# Mutating a minibinder against an AsnC family protein

The target is an AsnC family protein from Bacillota.

Target sequence: MAKRPTMKQLQMNDQQQSKQLAKLTQELNDLKAKSTHTDERLKNLERREIITLLQEKNIPGSSKYRYTYEEIAEIVGTSPSTVARIAKEEGISRRTYKVL

Starting binder: SLSPGELRAKFERLLGQVDEIVALIVEAASPEERPVYLRPLLRIIGSWAPNYPREMIEEGFRRAVSKARELTGDEELARRAEKFARILLNN

Here is the predicted structure of the unmutated complex.
Amino acid sequence: MAKRPTMKQLQMNDQQQSKQLAKLTQELNDLKAKSTHTDERLKNLERREIITLLQEKNIPGSSKYRYTYEEIAEIVGTSPSTVARIAKEEGISRRTYKVL
Amino acid sequence: SLSPGELRAKFERLLGQVDEIVALIVEAASPEERPVYLRPLLRIIGSWAPNYPREMIEEGFRRAVSKARELTGDEELARRAEKFARILLNN
């Protein structure tokens, strides 16, 4: 069962829900207006999704990440090494490199 | 807190927006790009869990997947979307 929010939380949640959907709608309208589809466009979209999933926490404010690299790879249909590379390039890697 | 009727009415408006966004995904994105937009839509629906009973969240997922299947005929898209929705519900 979902928790029962207060009236103030409900009003804030309504604004957030509307903002989430409006942002997605605007992005899709921009995509449609361009009328272009390229391998570069697809790769940029996939990279952005991976970055989003990499940063998601299991509970708001938690330090624990919701998805492993392997889970992200399965979700988006890529390899764990691709996820790890993108994490490193974006400065959000969960791994520590050793000097050999 | 909202009455059950008020909560249902609010959720029905969100479902209408879900339908519109799925239609826009199908129109604006290529078959290869559609999963990249459909998954964020599912994540948004899942993020509403604190405000709605689980059954409504499940309904939202089914609505998005069903509309995508209806508009595309793409069973693999729908299957992967359903799999992701189950991941969202189980965490």

Every structure and outcome here comes from a computed prediction of the interface, with no affinity measured.

## I21S+E33D+L88R+N91S

I21S+E33D+L88R+N91S is expected to hurt binding relative to the starting design, our initial reference. Neither binder can be placed reliably on the target, so contacts cannot explain the difference. The mutations are dropped.

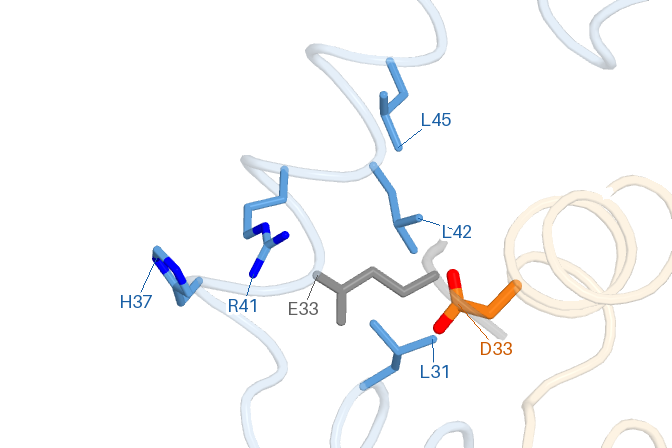
Binder E33D with target H37, L42 and L45, showing the old side chain in gray, the new one in orange and target residues in blue. Dashes in these pictures mark polar contacts in a single prediction; the text follows the consensus of the predictions, so the two can differ.

## I21V+A23E

With I21V+A23E, predicted binding is essentially unchanged. The binder's first helix loses a little bulk and gains a charge, but its position on the target remains uncertain. The starting design stays the reference.

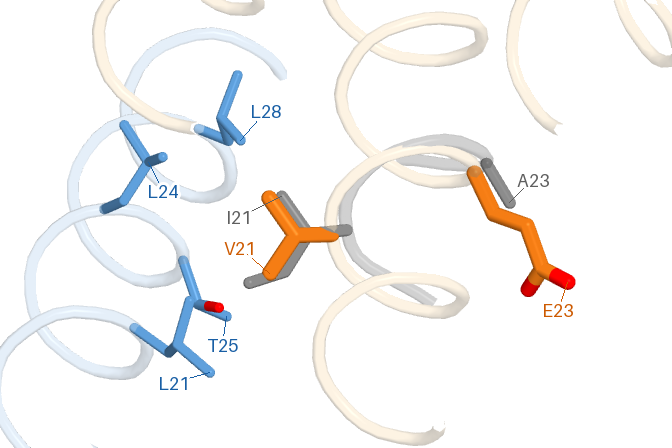
Binder I21V and A23E with target L21, L24, T25 and L28.

## A29F+E32D

A29F+E32D leaves predicted binding about where it was. An aromatic ring and a shorter acid in the loop after the binder's first helix still yield no dependable complex, and neither is kept.

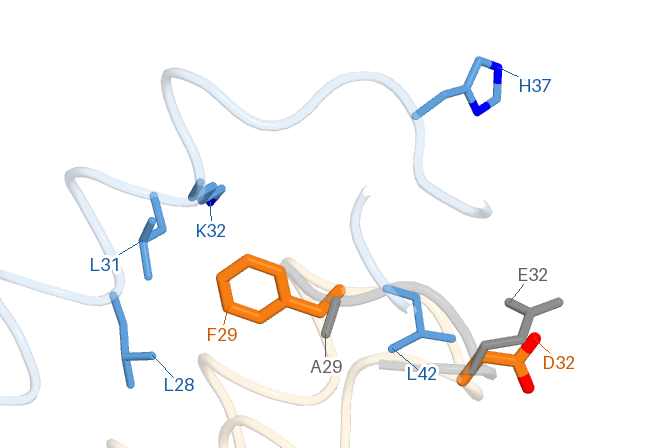
Binder A29F and E32D with target L31, K32, H37 and L42.

## Y52F+L88M

Y52F+L88M is expected to help, and the binder now takes up a well-defined position. Its F52 rests against target Q17, while M88 lies against target Y67 and makes a backbone hydrogen bond to target R66. Losing a hydroxyl may make the ring easier to bury, and flexible methionine may fit more readily than leucine, but their contributions cannot be separated. This candidate becomes the reference.

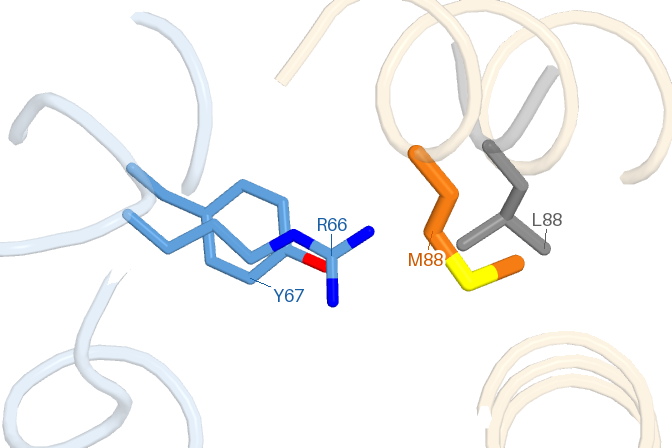
Binder L88M with target R66 and Y67.

## L24V+A28V+P50L+I87Q

For L24V+A28V+P50L+I87Q, predicted binding is greatly reduced, and the complex becomes uncertain. In the reference, binder L24 meets target T25 and L28, A28 meets target K32, and I87 covers target Y67 and I75; P50 has no consistent partner. Valine is a poor helix former and glutamine is polar, so both ends of the interface may suffer. The reference stands.

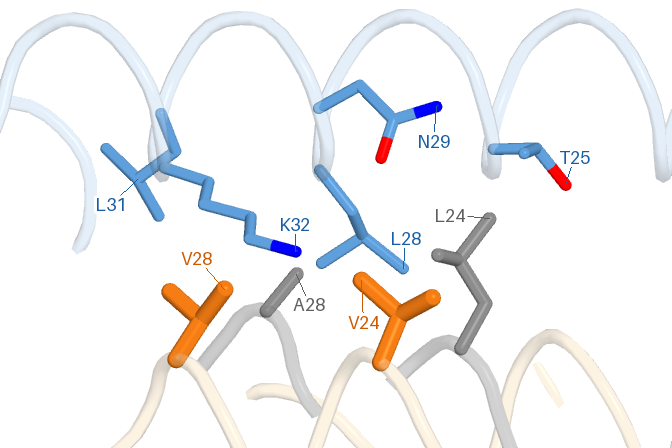
Binder A28V and L24V with target T25, L28 and K32.

## P40M+S47L+K83I+I87Y

With P40M+S47L+K83I+I87Y, predicted binding is greatly improved. Binder P40 had no consistent partner, whereas M40 reaches target L24 and L45. Replacing proline plausibly steadies the second helix as well as covering these leucines, and nearby binder E32, E33 and V36 gain contacts. Binder L47 trades serine's hydrogen bond to target Q20 for packing against target Q17 and a backbone bond to N13.

On the binder's fourth helix, I83 gives up lysine's salt bridge to target E74, but Y87 hydrogen bonds to that acid and lies across target E71 and I75. Some first-helix contacts are lost. No single mutation can take the credit, and all four enter the reference.

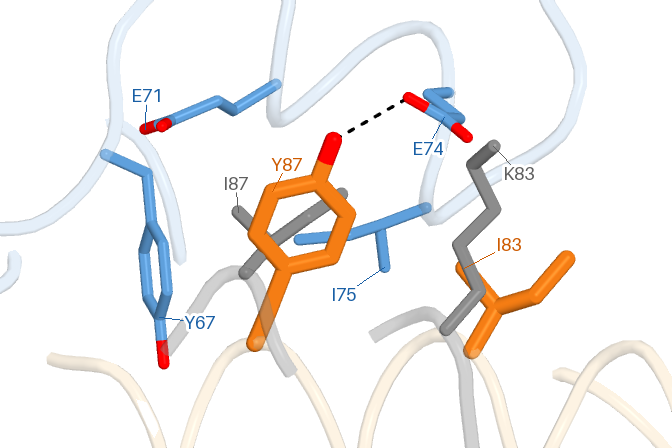
Binder I87Y and K83I with target Y67, E71, E74 and I75.

## E32G+W48Y+N51D+Y87R

E32G+W48Y+N51D+Y87R is expected to hurt. Binder W48 spans target Q17, S18 and L21 and hydrogen bonds to D14; the smaller tyrosine keeps only Q17. Binder G32 nearly loses target L42, and D51 exchanges bonds to target L10 and N13 for one to Q17. Binder R87 forms salt bridges with target E71 and E74, apparently too little to offset the losses. The candidate is set aside.

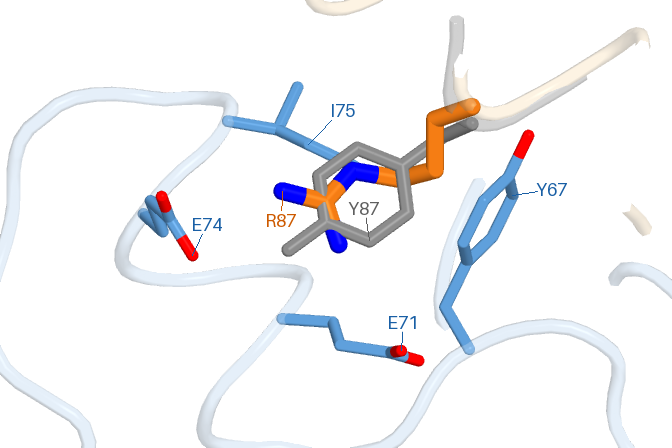
Binder Y87R with target Y67, E71, E74 and I75.

## I21V+M88L

I21V+M88L is expected to make little difference. Binder V21 keeps target L24 but loses L21, and leucine at binder position 88 preserves the backbone bond to target R66, which needs no particular side chain. Contacts gained along the binder's first helix may balance those lost along its second. The reference is retained.

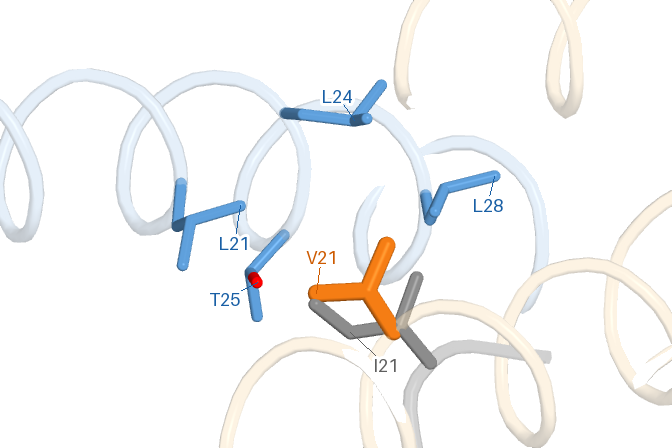
Binder I21V with target L21, L24, T25 and L28.

## Q17G+I21V+S30T+T72S

Under Q17G+I21V+S30T+T72S, predicted binding is improved. Binder G17 and V21 both make less contact with target L21, T30 stays against target H37, and S72 has no regular partner. Meanwhile binder K10 and L14 engage target Q17, and binder L24 reaches target T25, although Y37 and I44 of the binder lose some contacts. Smaller side chains may let the first helix settle differently, but I21V brought no gain in earlier combinations. All four mutations join the reference.

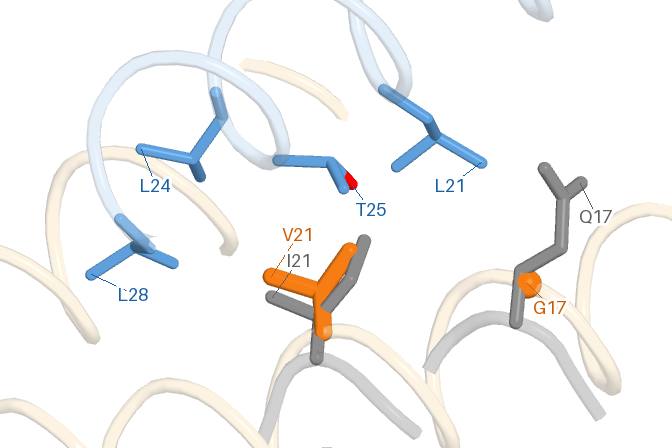
Binder I21V and Q17G with target L21, L24, T25 and L28.

## L41P+F84L

L41P+F84L is expected to hurt considerably. Binder L41 only grazes the target, so any harm from proline probably comes through distorting the second helix. Binder F84 spans target L53 and I75, while leucine reaches only I75. Hydrogen bonds from binder K10 and E33 also disappear, and neither mutation is kept.

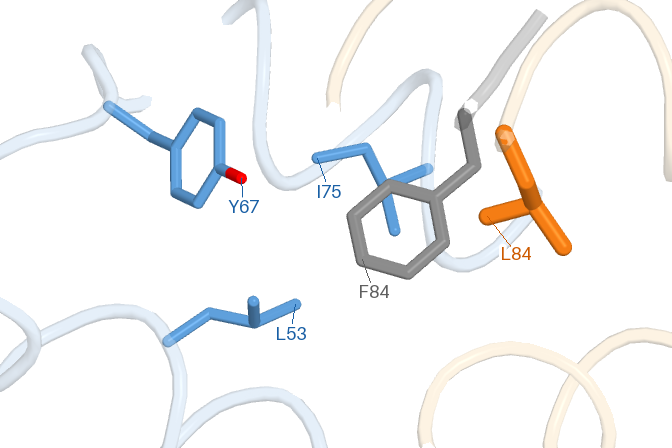
Binder F84L with target L53, Y67 and I75.

## I25K+E33L+R43L+P50G

With I25K+E33L+R43L+P50G, predicted binding is sharply reduced, leaving no trustworthy arrangement of the chains. The reference suggests why: lysine puts a charge where binder I25 meets target L28, and leucines can reproduce neither binder E33's hydrogen bond to target H37 nor R43's salt bridge to target E56. Binder P50 was only a marginal contact. The reference stays.

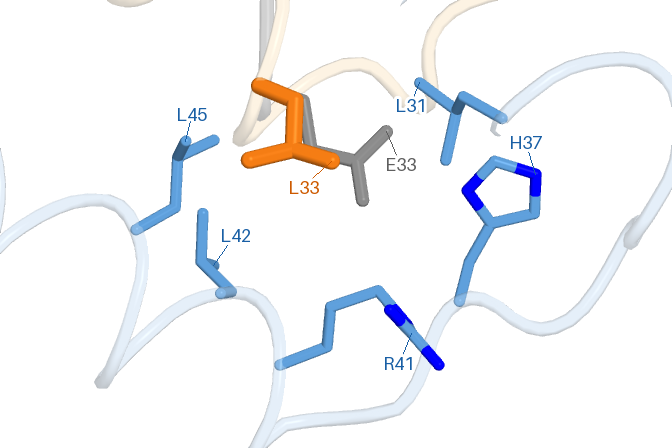
Binder E33L, overlaid on the reference's pose, with target H37, L42 and L45.

## A28M+F84Y

A28M+F84Y reduces predicted binding. Binder M28 extends beyond alanine's partner, target K32, to target L28 and L31, and Y84 keeps phenylalanine's partners. However, binder E27 loses its salt bridge to target K32, and E33 its hydrogen bond to target H37. The added bulk may disturb these polar pairs. Both mutations are discarded.

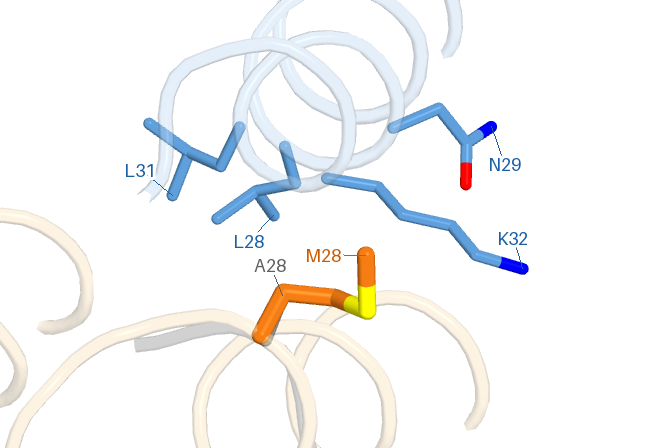
Binder A28M with target L28, N29, L31 and K32.

## K10N+R80K

K10N+R80K is expected to hurt. Binder N10 replaces lysine's salt bridge to target D14 with a hydrogen bond and no longer reaches target Q17. Binder K80 loses what was only a glancing contact with target V76 and G77. The missing charge pair seems the likelier cause, despite new contacts from binder L2. The reference holds.

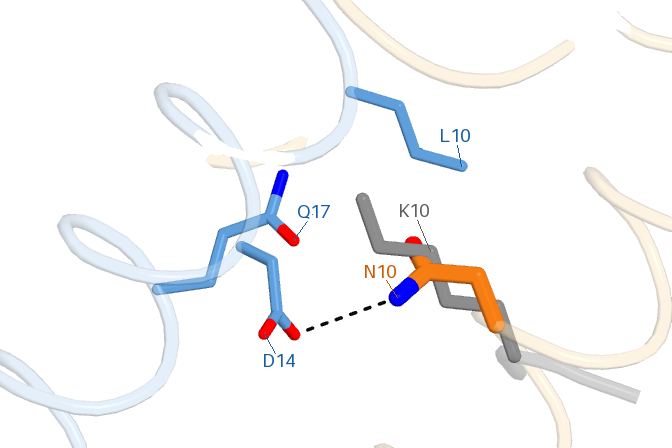
Binder K10N with target L10, D14 and Q17.

## A28M+M88A

For A28M+M88A, predicted binding is reduced. Binder A88 keeps the backbone bond to target R66, and M28 adds target L31, but the links from binder E27 to target K32 and from E33 to target H37 break again. The same losses in both A28M candidates point toward that methionine, though it is never tested alone. This candidate is dropped too.

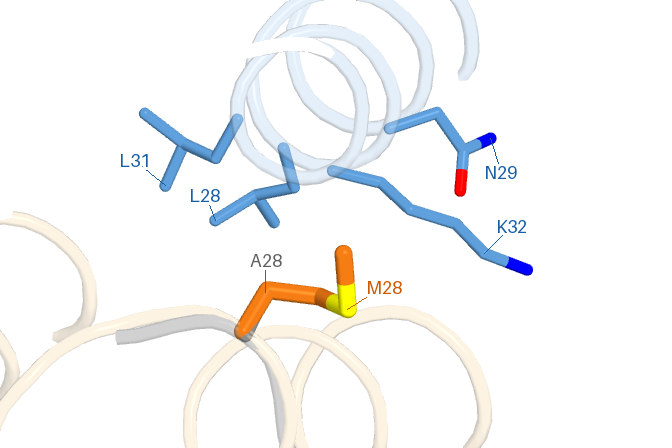
Binder A28M alongside target L28, N29, L31 and K32.

## V18A+I25P+T30Q+I44M

V18A+I25P+T30Q+I44M is expected to hurt badly. Binder M44 adds target L21 to isoleucine's partners, and A18 remains peripheral, but Q30 loses target H37. Binder P25 still meets target L28, yet proline cannot donate a helical backbone hydrogen bond and may distort the first helix. None of these is carried forward.

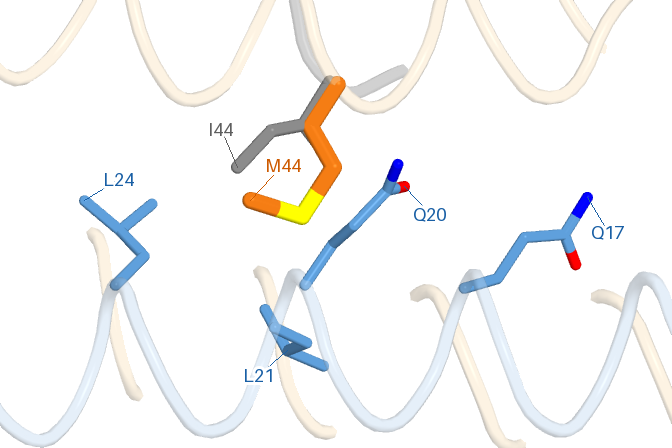
Binder I44M with target Q17, Q20, L21 and L24.

## L24H+A29G+Y37F+R39K

With L24H+A29G+Y37F+R39K, predicted binding is greatly reduced and the binder has no reliable placement. In the reference, binder R39 pairs with target E49 and bonds to the backbone of target I75, a double role that lysine may not manage. Histidine also adds polarity where binder L24 meets target L28. Effects from the more flexible G29 or the loss of Y37's hydroxyl cannot be excluded. The reference is kept.

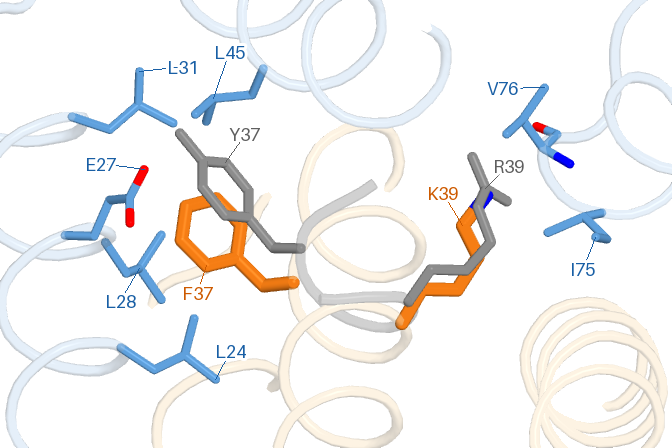
Binder Y37F and R39K with target E27, L28, L31, L45 and I75.

## L14K+F52Y+Y87W+N91D

L14K+F52Y+Y87W+N91D strongly reduces predicted binding. Binder K14 trades packing against target Q17 for a salt bridge to D14, while Y52 only skims the surface. Binder W87 adds target Y67 but loses the hydrogen bond to E74, and D91 lets go of target R66. Those lost bonds, with others from binder K10, E33 and W48, may outweigh the gains. The candidate is not adopted.

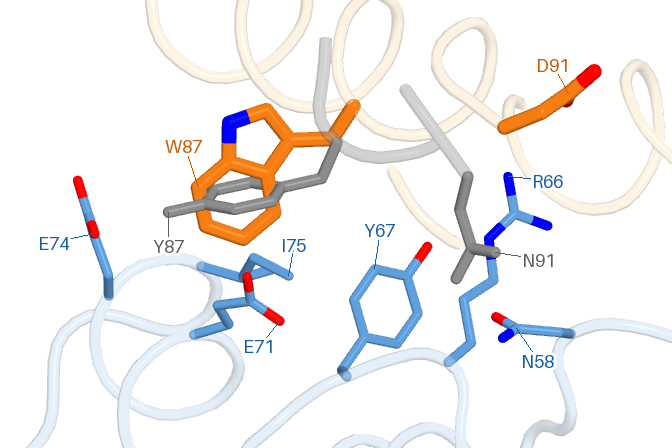
Binder Y87W and N91D with target R66, Y67, E71, E74 and I75.

## L14Y+I25V+R39H+R80H

L14Y+I25V+R39H+R80H is expected to hurt severely, and no dependable complex emerges. Histidine is shorter than arginine and mostly neutral, so it probably cannot replace binder R39 between target E49 and I75. Binder L14 and I25, which lay against target Q17 and L28 respectively, also change shape; R80 had little contact to lose. The reference remains.

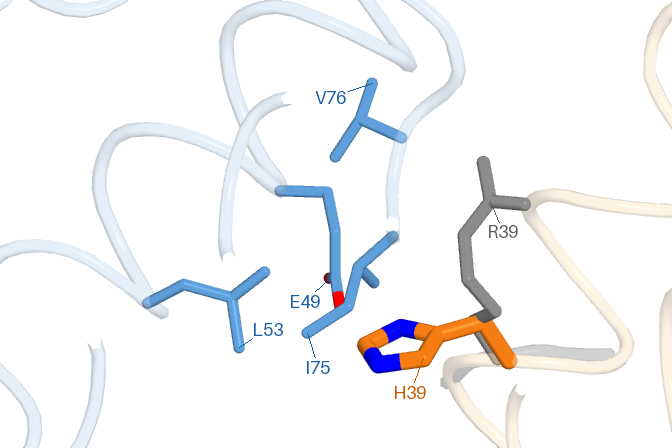
Binder R39H with target E49, L53, I75 and V76.

## The final design and what the target wants

The best design carries Q17G+I21V+S30T+P40M+S47L+Y52F+T72S+K83I+I87Y+L88M. Its predicted binding is greatly improved over the start, and its interface is modelled with confidence.

Final binder: SLSPGELRAKFERLLGGVDEVVALIVEAATPEERPVYLRMLLRIIGLWAPNFPREMIEEGFRRAVSKARELSGDEELARRAEIFARYMLNN

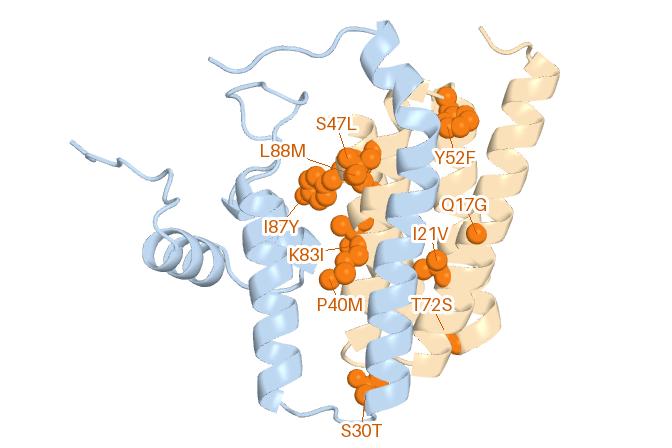
The final complex, with the target pale blue, the binder pale orange and side chains that differ from the start as orange spheres.

The predictions favor hydrophobic cover for the target's helical leucines L21, L24, L28, L31 and L45, supplied by binder V21, L24, I25, V36, Y37, M40, I44 and W48. At a second patch they favor aromatics: binder F84 across target L53 and I75, and Y87, which both covers I75 and hydrogen bonds to target E74.

Around these patches they favor matched polar partners. Binder K10, E27, R39 and R43 form salt bridges with target D14, K32, E49 and E56 respectively. Binder E33 hydrogen bonds to target H37, and N51 and N91 to the backbones of target L10 and R66. Small residues suit binder positions 17, 21 and 28, while position 88 keeps its backbone bond with several side chains.

Because the mutations come in groups, these preferences are inferences. The predictions disfavor new prolines within the binder's helices, polar residues facing target L28, replacements for binder R39, and extra bulk that costs an existing salt bridge or hydrogen bond.